# Fitting an antibody Fv to a DUF1858 protein

The starting design is an antibody Fv that sits across a largely helical face of the DUF1858 domain-containing protein from Thermococcus onnurineus. All structures and outcomes here come from computer predictions of the interface, with nothing measured.

Target: MEVKECDDNLDEIIEDTNVAKLLRAYPQSLEILVKYGFSPLQNPAMRKTLARTVTLRQAKKLLGMSDEKFEKMMEELKKLEKRD

Starting design: VH: QVQLVQSGAEVKKPGASVKVSCKASGYTFTNSLTHWVRQAPGQGLEWMGTIFEQFNYQNYAQKFQGRVSMTRDTSTSTVYMELSSLRYEDTAVYYCARVEYTTVYIDGEQRLDLTSYWGQGTLVTVSS VL: QSVLTQPASVSGSPGQSITISCTGTSSDIDDDDDVSWYQQHPGKAPKLMIYENSNRPSGVSSRFSGSKSGNTASLTISGLQAEDEADYYCFSYYDANNYVFGGGTKLTVL

Computed backbone of the complex, before any changes:
């Protein structure tokens, strides 16, 4: 059994997870977020600013994302929790 | 150089609204954000909210949720802050503060440099 | 509620060094949170002195330095000068999705 040290500020990926903290704890999340329409995150300046101000729930609203699309994005993101 | 020029001082009665403008010269809204910050007489700085002008996205401090609105006009490089249902406690100087990131190269490495610009402040007095 | 705590005042003599602290709870300031420091002279708009914990914008004297350890950010001013007498505010990301200023510290140069 191997225990990977996680960021103290990110126990699990939920709707209220802050996007900047998500990107730090799980760098692979960037690809997923961009895939689902969060293309501003391709810009490093936005990862330092905009991402610090939004949760996943707020990102859904900003992007006009349907409930179905958001649930699919969350499913992909949650897969990262156990991959290490 | 970027200058932020704010609208002039205002006197308002309790229950009214005020809209403060902040015009940026020499820039378009890219890789930047604007904070609105107020300071009551003799008090510290208070963050009210942030607007990301390029995306028309706002994040308001919880205290002001429901009373504050931040907007922008990209054609004039102007941001606005409107505060409604004014109270005596809203008497303050209101600042816009633009934060801008630029890319610089040092020893062949890409880094993000930060510049901050502040408007001159707008005194809003709430008085009967 | 979590807030950024600064001493109300600090003082020093010309030529000395002083340090102003900014302490949050473990949920407010950690290794990943970036702290900025602002200087404000009476009747003037604030001026950015430090960003991202320790970086100085162009035009800010090297006498100003910043650091962060654990839940505490620090602004150090070396070689104190009369012009350094001002209010100083830390500013950071606070609880979920909010920015917050510390309460401010009045620096007096004797």
């Amino acid at each position: 059994m191997e225990v990977k040290e996680c960021d103290d500020n990110l126990d699990e990926i939920i709707e209220d997870t802050n996007v900047a903290k998500l990107l730090r704890a799980y760098p692979q999340s960037l690809e997923i977020l961009v895939k689902y329409g969060f293309s501003p995150l391709q810009n490093p300046a936005m990862r330092k600013t905009l991402a610090r101000t939004v949760t996943l729930r707020q990102a859904k609203k900003l992007l006009g994302m349907s409930d179905e699309k958001f649930e699919k994005m969350m499913e992909e993101l949650k897969k990262l929790e156990k991959r290490d | 150089q970027v200058q932020l020029v704010q609208s002039g001082a205002e006197v308002k009665k309790p229950g009214a609204s005020v809209k403060v403008s902040c015009k940026a010269s020499g820039y378009t809204f890219t890789n930047s954000l604007t904070h609105w910050v107020r300071q009551a007489p003799g008090q510290g700085l208070e963050w009210m909210g942030t607007i990301f002008e390029q995306f028309n996205y706002q994040n308001y401090a919880q205290k002001f949720q429901g009373r504050v609105s931040m907007t922008r006009d990209t054609s004039t490089s102007t941001v606005y802050m409107e505060l409604s249902s004014l109270r005596y406690e809203d008497t303050a100087v209101y600042y816009c503060a633009r934060v801008e990131y630029t890319t610089v190269y040092i020893d062949g490495e890409q880094r993000l440099d930060l510049t901050s610009y502040w408007g001159q402040g707008t005194l809003v007095t709430v008085s009967s | 509620q979590s807030v950024l705590t600064q001493p109300a005042s600090v003082s020093g003599s010309p030529g000395q060094s002083i340090t102003i602290s900014c302490t949050g709870t473990s949920s407010d300031i950690d290794d990943d949170d970036d702290v900025s420091w602002y200087q404000q002279h009476p009747g003037k708009a604030p001026k950015l002195m430090i960003y991202e914990n320790s970086n100085r914008p162009s035009g800010v004297s090297s006498r100003f330095s910043g650091s962060k350890s654990g839940n505490t950010a620090s602004l150090t001013i070396s070689g104190l000068q009369a012009e350094d007498e001002a209010d100083y505010y830390c500013f950071s990301y606070y609880d979920a999705n909010n920015y917050v200023f510390g309460g401010g510290t009045k620096l007096t140069v004797l």

Residues are numbered sequentially along each chain, rather than by an antibody convention. Heavy-chain F52, F55 and Y57 in CDR-H2 cover a mostly nonpolar patch around target L50, while CDR-H3 lies over target P44, A45, K48 and T49. Light-chain D32, D34 and E52 form salt bridges with target R24, R52 and K48, respectively. Each step mutates the best design so far, called the parent, and is judged against it.

## CDR-H2 and CDR-L3

What does heavy-chain Y57I do? It comes out ahead in the prediction and becomes the parent. The tyrosine lies against target L50, V54 and L62 and hydrogen-bonds to the T53 backbone, whereas isoleucine rests on T53 and V54 without that bond.

The pose shifts, bringing heavy-chain F52 onto target M46, heavy-chain F55 onto target L62 and heavy-chain L112 onto target A45. Other contacts with target P40, N43 and T53 are lost. A compact hydrophobic side chain may let the surrounding loops settle more favorably.

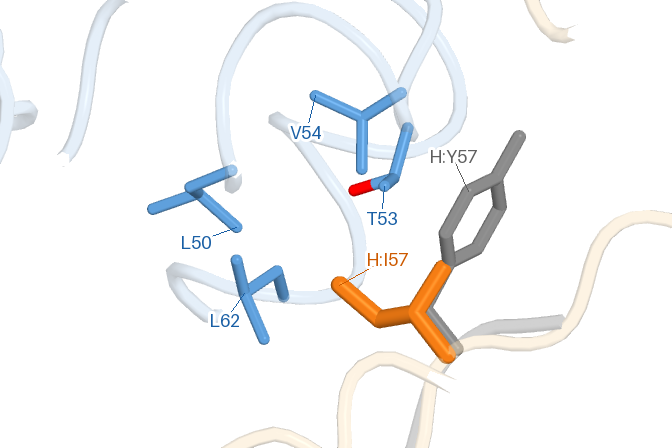
Heavy-chain Y57I with the old binder overlaid on the new pose, showing the old side chain in gray, the new in orange and target L50, T53, V54 and L62 in blue. Dashes in these pictures mark polar contacts in a single prediction; the description keeps to bonds found in a majority of the models.

How does light-chain Y93W fare? The prediction puts it ahead, and it is carried forward. In the parent, the tyrosine hydrogen-bonds to target N18 and leans on R52. Tryptophan spreads across target N18, A20, K21 and R52. Covering the alanine and the lysine's hydrocarbon stem with an aromatic face probably outweighs the lost hydrogen bond.

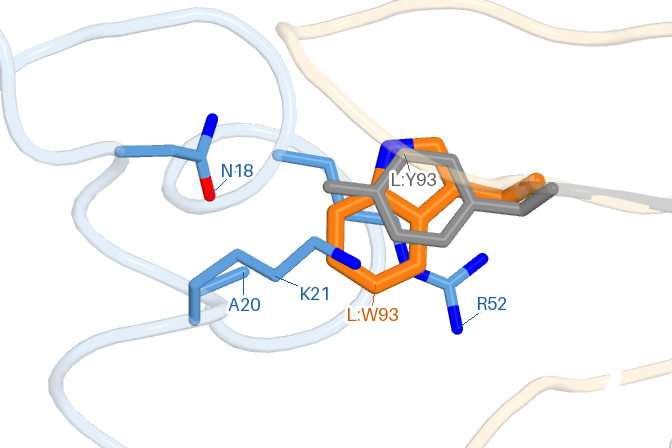
Light-chain Y93W beside target N18, A20, K21 and R52.

## The heavy-chain rim

Does heavy-chain T103L change the outcome? It comes out about level, so the parent stays. The CDR-H3 threonine only grazes target N43, while leucine reaches target P44. That added nonpolar contact brings no evident advantage.

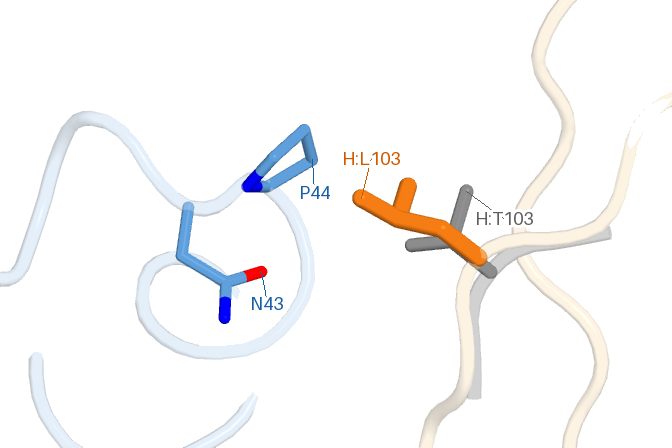
Heavy-chain T103L near target N43 and P44.

What about heavy-chain Q54W? The prediction is essentially unchanged, and the mutation is left out. Glutamine brushes target M46, and tryptophan finds no lasting partner, so its large ring apparently goes unused. Light-chain E52 gains a salt bridge to target R52 without moving the result.

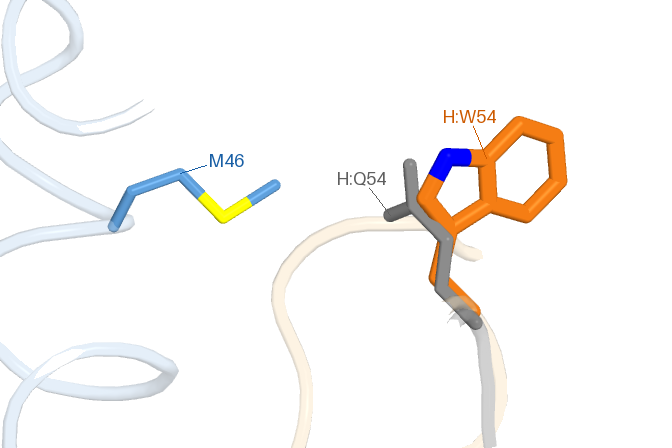
Heavy-chain Q54W with target M46.

## Around target T49, L50 and T53

What follows from heavy-chain L33D + F52Y? The pair comes out behind in the prediction and is dropped. Heavy-chain L33 rests on target T49, but aspartate only skims T49 and T53. The ring at heavy-chain 52 keeps target T49 and L50 while trading M46 for T53. Both mutations add polarity where nonpolar groups met the target, which may be costly, though their effects cannot be separated.

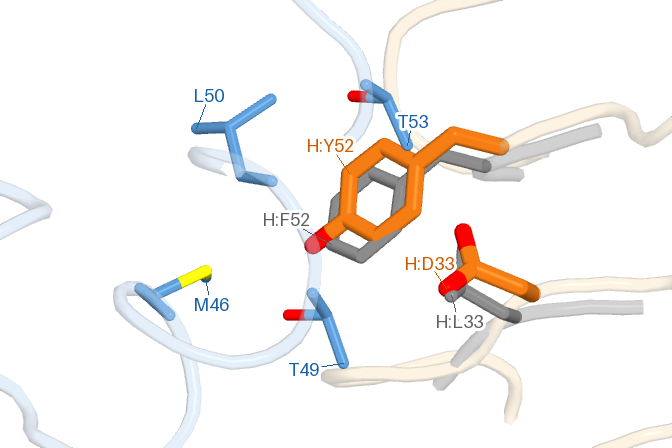
Heavy-chain L33D + F52Y among target M46, T49, L50 and T53.

Where does heavy-chain N59L land? It falls behind in the prediction, so asparagine stays. The amide hydrogen-bonds to the backbone of target T53, and leucine can touch that residue but cannot make the bond. The pose also shifts, with heavy-chain F55 moving from target L62 to P40, among other exchanges. The missing backbone bond is a plausible cause.

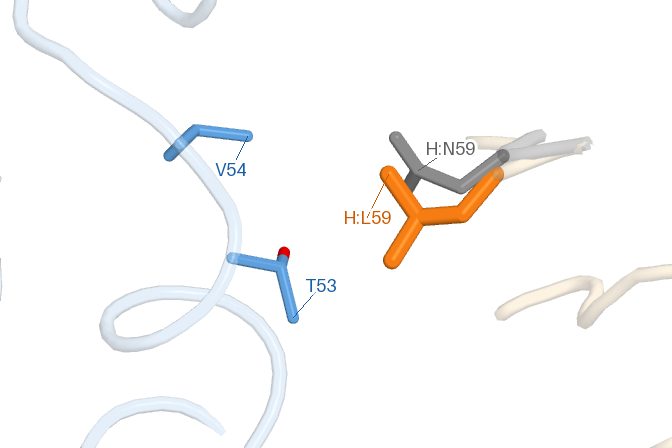
Heavy-chain N59L near target T53 and V54, with the old binder overlaid on the new pose.

How does heavy-chain F52W compare? It comes out far behind in the prediction and is discarded. Tryptophan retains the phenylalanine's contacts with target M46, T49 and L50, adds T53 and hydrogen-bonds to T49. However, the pose shifts, and heavy-chain F55 leaves target L50 and L62 for P40. The larger ring seems to gain its own contacts at the expense of its neighbor's hydrophobic seat.

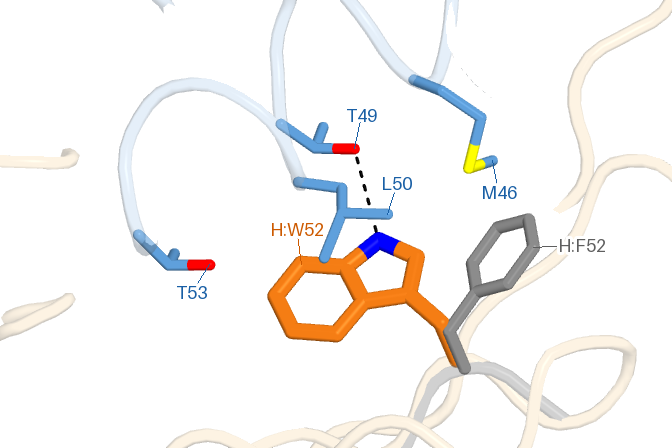
Heavy-chain F52W against target M46, T49, L50 and T53, with the old binder overlaid on the new pose.

What happens with heavy-chain N59H? The prediction places it behind the parent, which is retained. Histidine touches target T53 but, though polar, does not reproduce the asparagine's backbone hydrogen bond. Light-chain N97 also loses its bond to target N18. Together with the leucine result, this suggests that the amide's particular geometry matters.

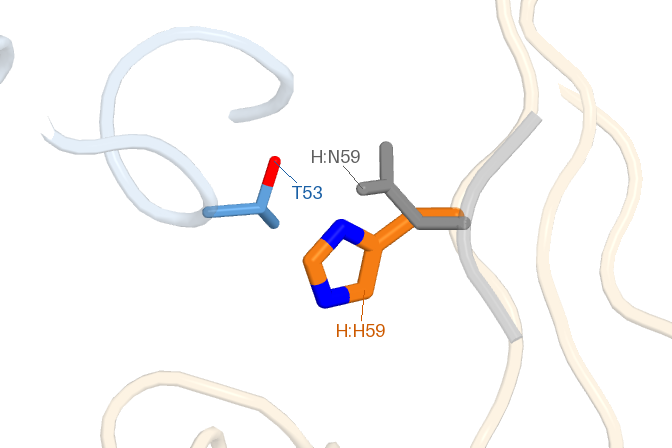
Heavy-chain N59H beside target T53, with the old binder overlaid on the new pose.

## The heavy-chain loops and CDR-L1

What comes of heavy-chain I57F + light-chain D33E? This step ends far behind in the prediction and is not kept. In this parent the isoleucine meets target T53, V54 and L62, while phenylalanine misses L62. The longer light-chain acid switches its salt bridge from target R24 to K21.

Heavy-chain F52 also loses target M46, and heavy-chain N59 loses its bond to the target T53 backbone. Crowding in CDR-H2, the redirected charge or both could be responsible.

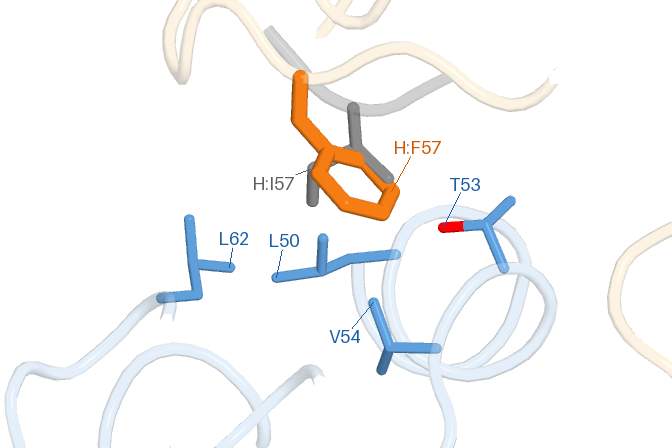
Heavy-chain I57F with target L50, T53, V54 and L62.

And heavy-chain T103G? It roughly ties with the parent, which stands. Glycine gives up the threonine's faint touch on target N43, and heavy-chain L33 loses contact with target T49. Since neither enlarging nor removing the side chain matters much, heavy-chain 103 appears peripheral.

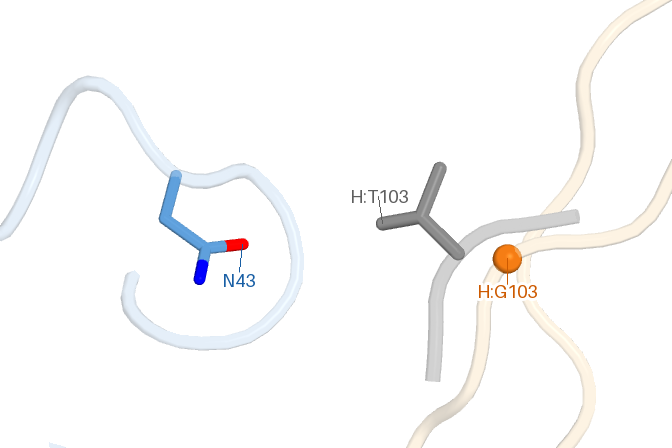
Heavy-chain T103G near target N43.

How does light-chain D32K + Y94L turn out? The pair comes out ahead in the prediction and forms the new parent. Lysine gives up the aspartate's salt bridge to target R24, but stays against that arginine and hydrogen-bonds to it through the binder's backbone. Where tyrosine scarcely reaches target K21, the leucine's backbone now makes a hydrogen bond.

Elsewhere, heavy-chain N31 leaves target A45, and light-chain N97 loses its bond to target N18. The new backbone bonds may repay these losses, especially as light-chain D33 still pairs with target R24. Neither mutation can be credited alone.

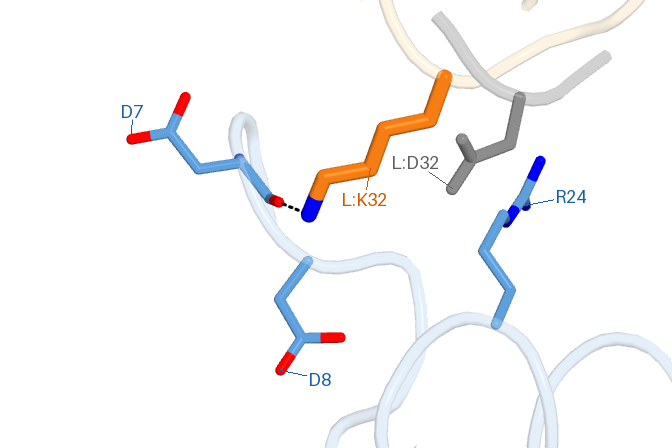
Light-chain D32K with target D7, D8 and R24.

What is the effect of heavy-chain F55Y + T103L? The result is about even, and neither mutation is adopted. Although the pose shifts, tyrosine covers target L50 and L62 just as phenylalanine does. Leucine again reaches target P44, replacing a threonine with no stable contact, and again there is no evident gain.

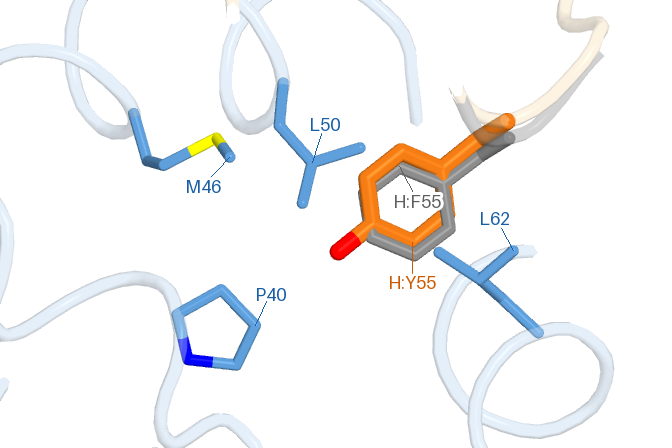
Heavy-chain F55Y among target P40, M46, L50 and L62.

Where does heavy-chain I57D + light-chain D33K finish? It comes out behind in the prediction, leaving the parent in place. The binder takes a different pose, in which the isoleucine's contact with target V54 gives way to an aspartate salt bridge with target R52. On the light chain, the bridge to target R24 disappears and lysine finds no steady partner. The new ion pair apparently cannot offset these losses, though the blame cannot be divided.

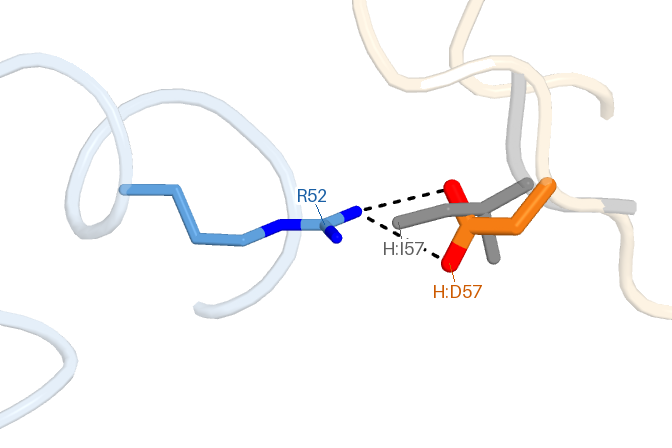
Heavy-chain I57D with target R52, the old binder overlaid on the new pose.

## The surfaces near target L50 and A20

What does heavy-chain F52L + light-chain W93F yield? It runs about level with the parent, which is kept. Leucine meets target L50 and T53 in place of M46, T49 and L50. The light-chain phenylalanine holds target A20, K21 and R52 but loses N18.

Heavy-chain F55 picks up target M46, while heavy-chain I57 leaves target V54 and light-chain L94 loses its bond to target K21. Smaller nonpolar side chains seem tolerable at both positions, at least in combination.

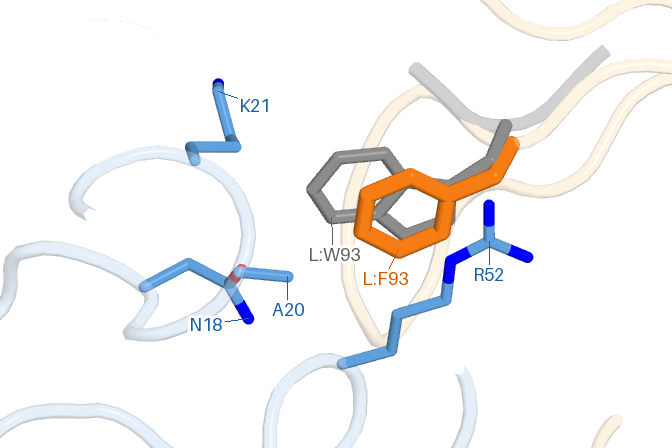
Light-chain W93F beside target N18, A20, K21 and R52.

How does heavy-chain F55Y do on its own? The prediction hardly moves, so phenylalanine remains. Both rings lie against target L50 and L62, suggesting that the ring does the work and the hydroxyl matters little.

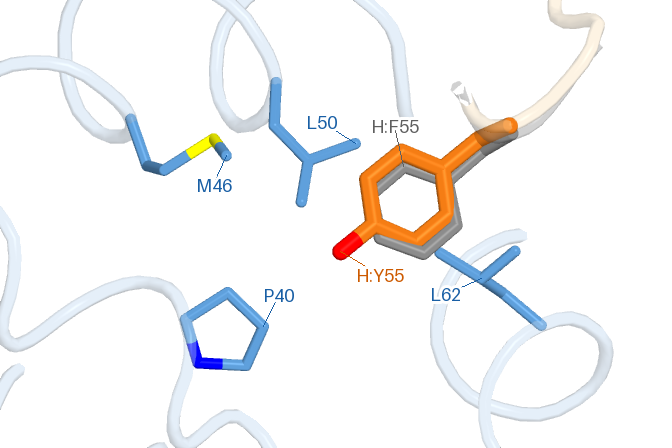
Heavy-chain F55Y with target P40, M46, L50 and L62.

What does heavy-chain I57D do alone? It comes out far behind in the prediction and is rejected. Isoleucine sits against target V54, whereas the aspartate variant cannot be placed reliably, so its contacts are unknown. Putting a charge against a nonpolar patch is the likely difficulty.

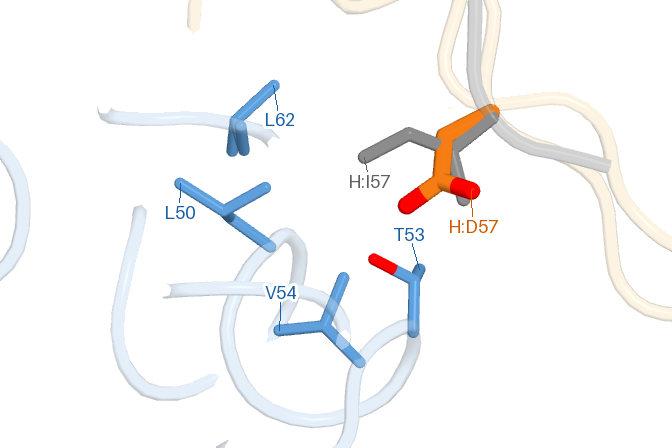
Heavy-chain I57D overlaid on the parent's pose, with target L50, T53, V54 and L62.

## The whole interface

The best design carries heavy-chain Y57I and light-chain D32K + Y93W + Y94L. It comes out far ahead of the start in the prediction, and its interface is modelled with confidence.

Final design: VH: QVQLVQSGAEVKKPGASVKVSCKASGYTFTNSLTHWVRQAPGQGLEWMGTIFEQFNIQNYAQKFQGRVSMTRDTSTSTVYMELSSLRYEDTAVYYCARVEYTTVYIDGEQRLDLTSYWGQGTLVTVSS VL: QSVLTQPASVSGSPGQSITISCTGTSSDIDDKDDVSWYQQHPGKAPKLMIYENSNRPSGVSSRFSGSKSGNTASLTISGLQAEDEADYYCFSWLDANNYVFGGGTKLTVL

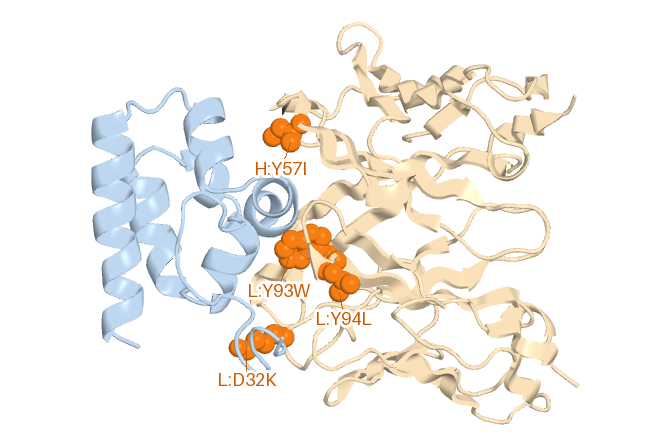
The final complex, with the target in pale blue, the binder in pale orange and side chains that differ from the start as orange spheres.

Over target M46, L50, V54 and L62, the predictions favor a hydrophobic CDR-H2 of moderate bulk. That means isoleucine at heavy-chain 57, phenylalanine or tyrosine at 55, and phenylalanine at 52, where leucine is tolerated alongside light-chain W93F. They also favor heavy-chain N59 for its bond to the target T53 backbone. Heavy-chain Y101 and L112, never varied, cover the helix around target A45 and K48.

On the light chain, the favored design sets a nonpolar aromatic face at 93 against target A20, K21 and R52, and offers backbone hydrogen bonds from 32 and 94. Light-chain D33, D34 and E52 supply acids for target R24, R52 and K48.

The predictions argue against aspartate at heavy-chain 57, tryptophan at 52, and leucine or histidine at 59. Heavy-chain L33D + F52Y and heavy-chain I57F + light-chain D33E are disfavored as pairs, while the mutations tried at heavy-chain 54 and 103 offer little either way.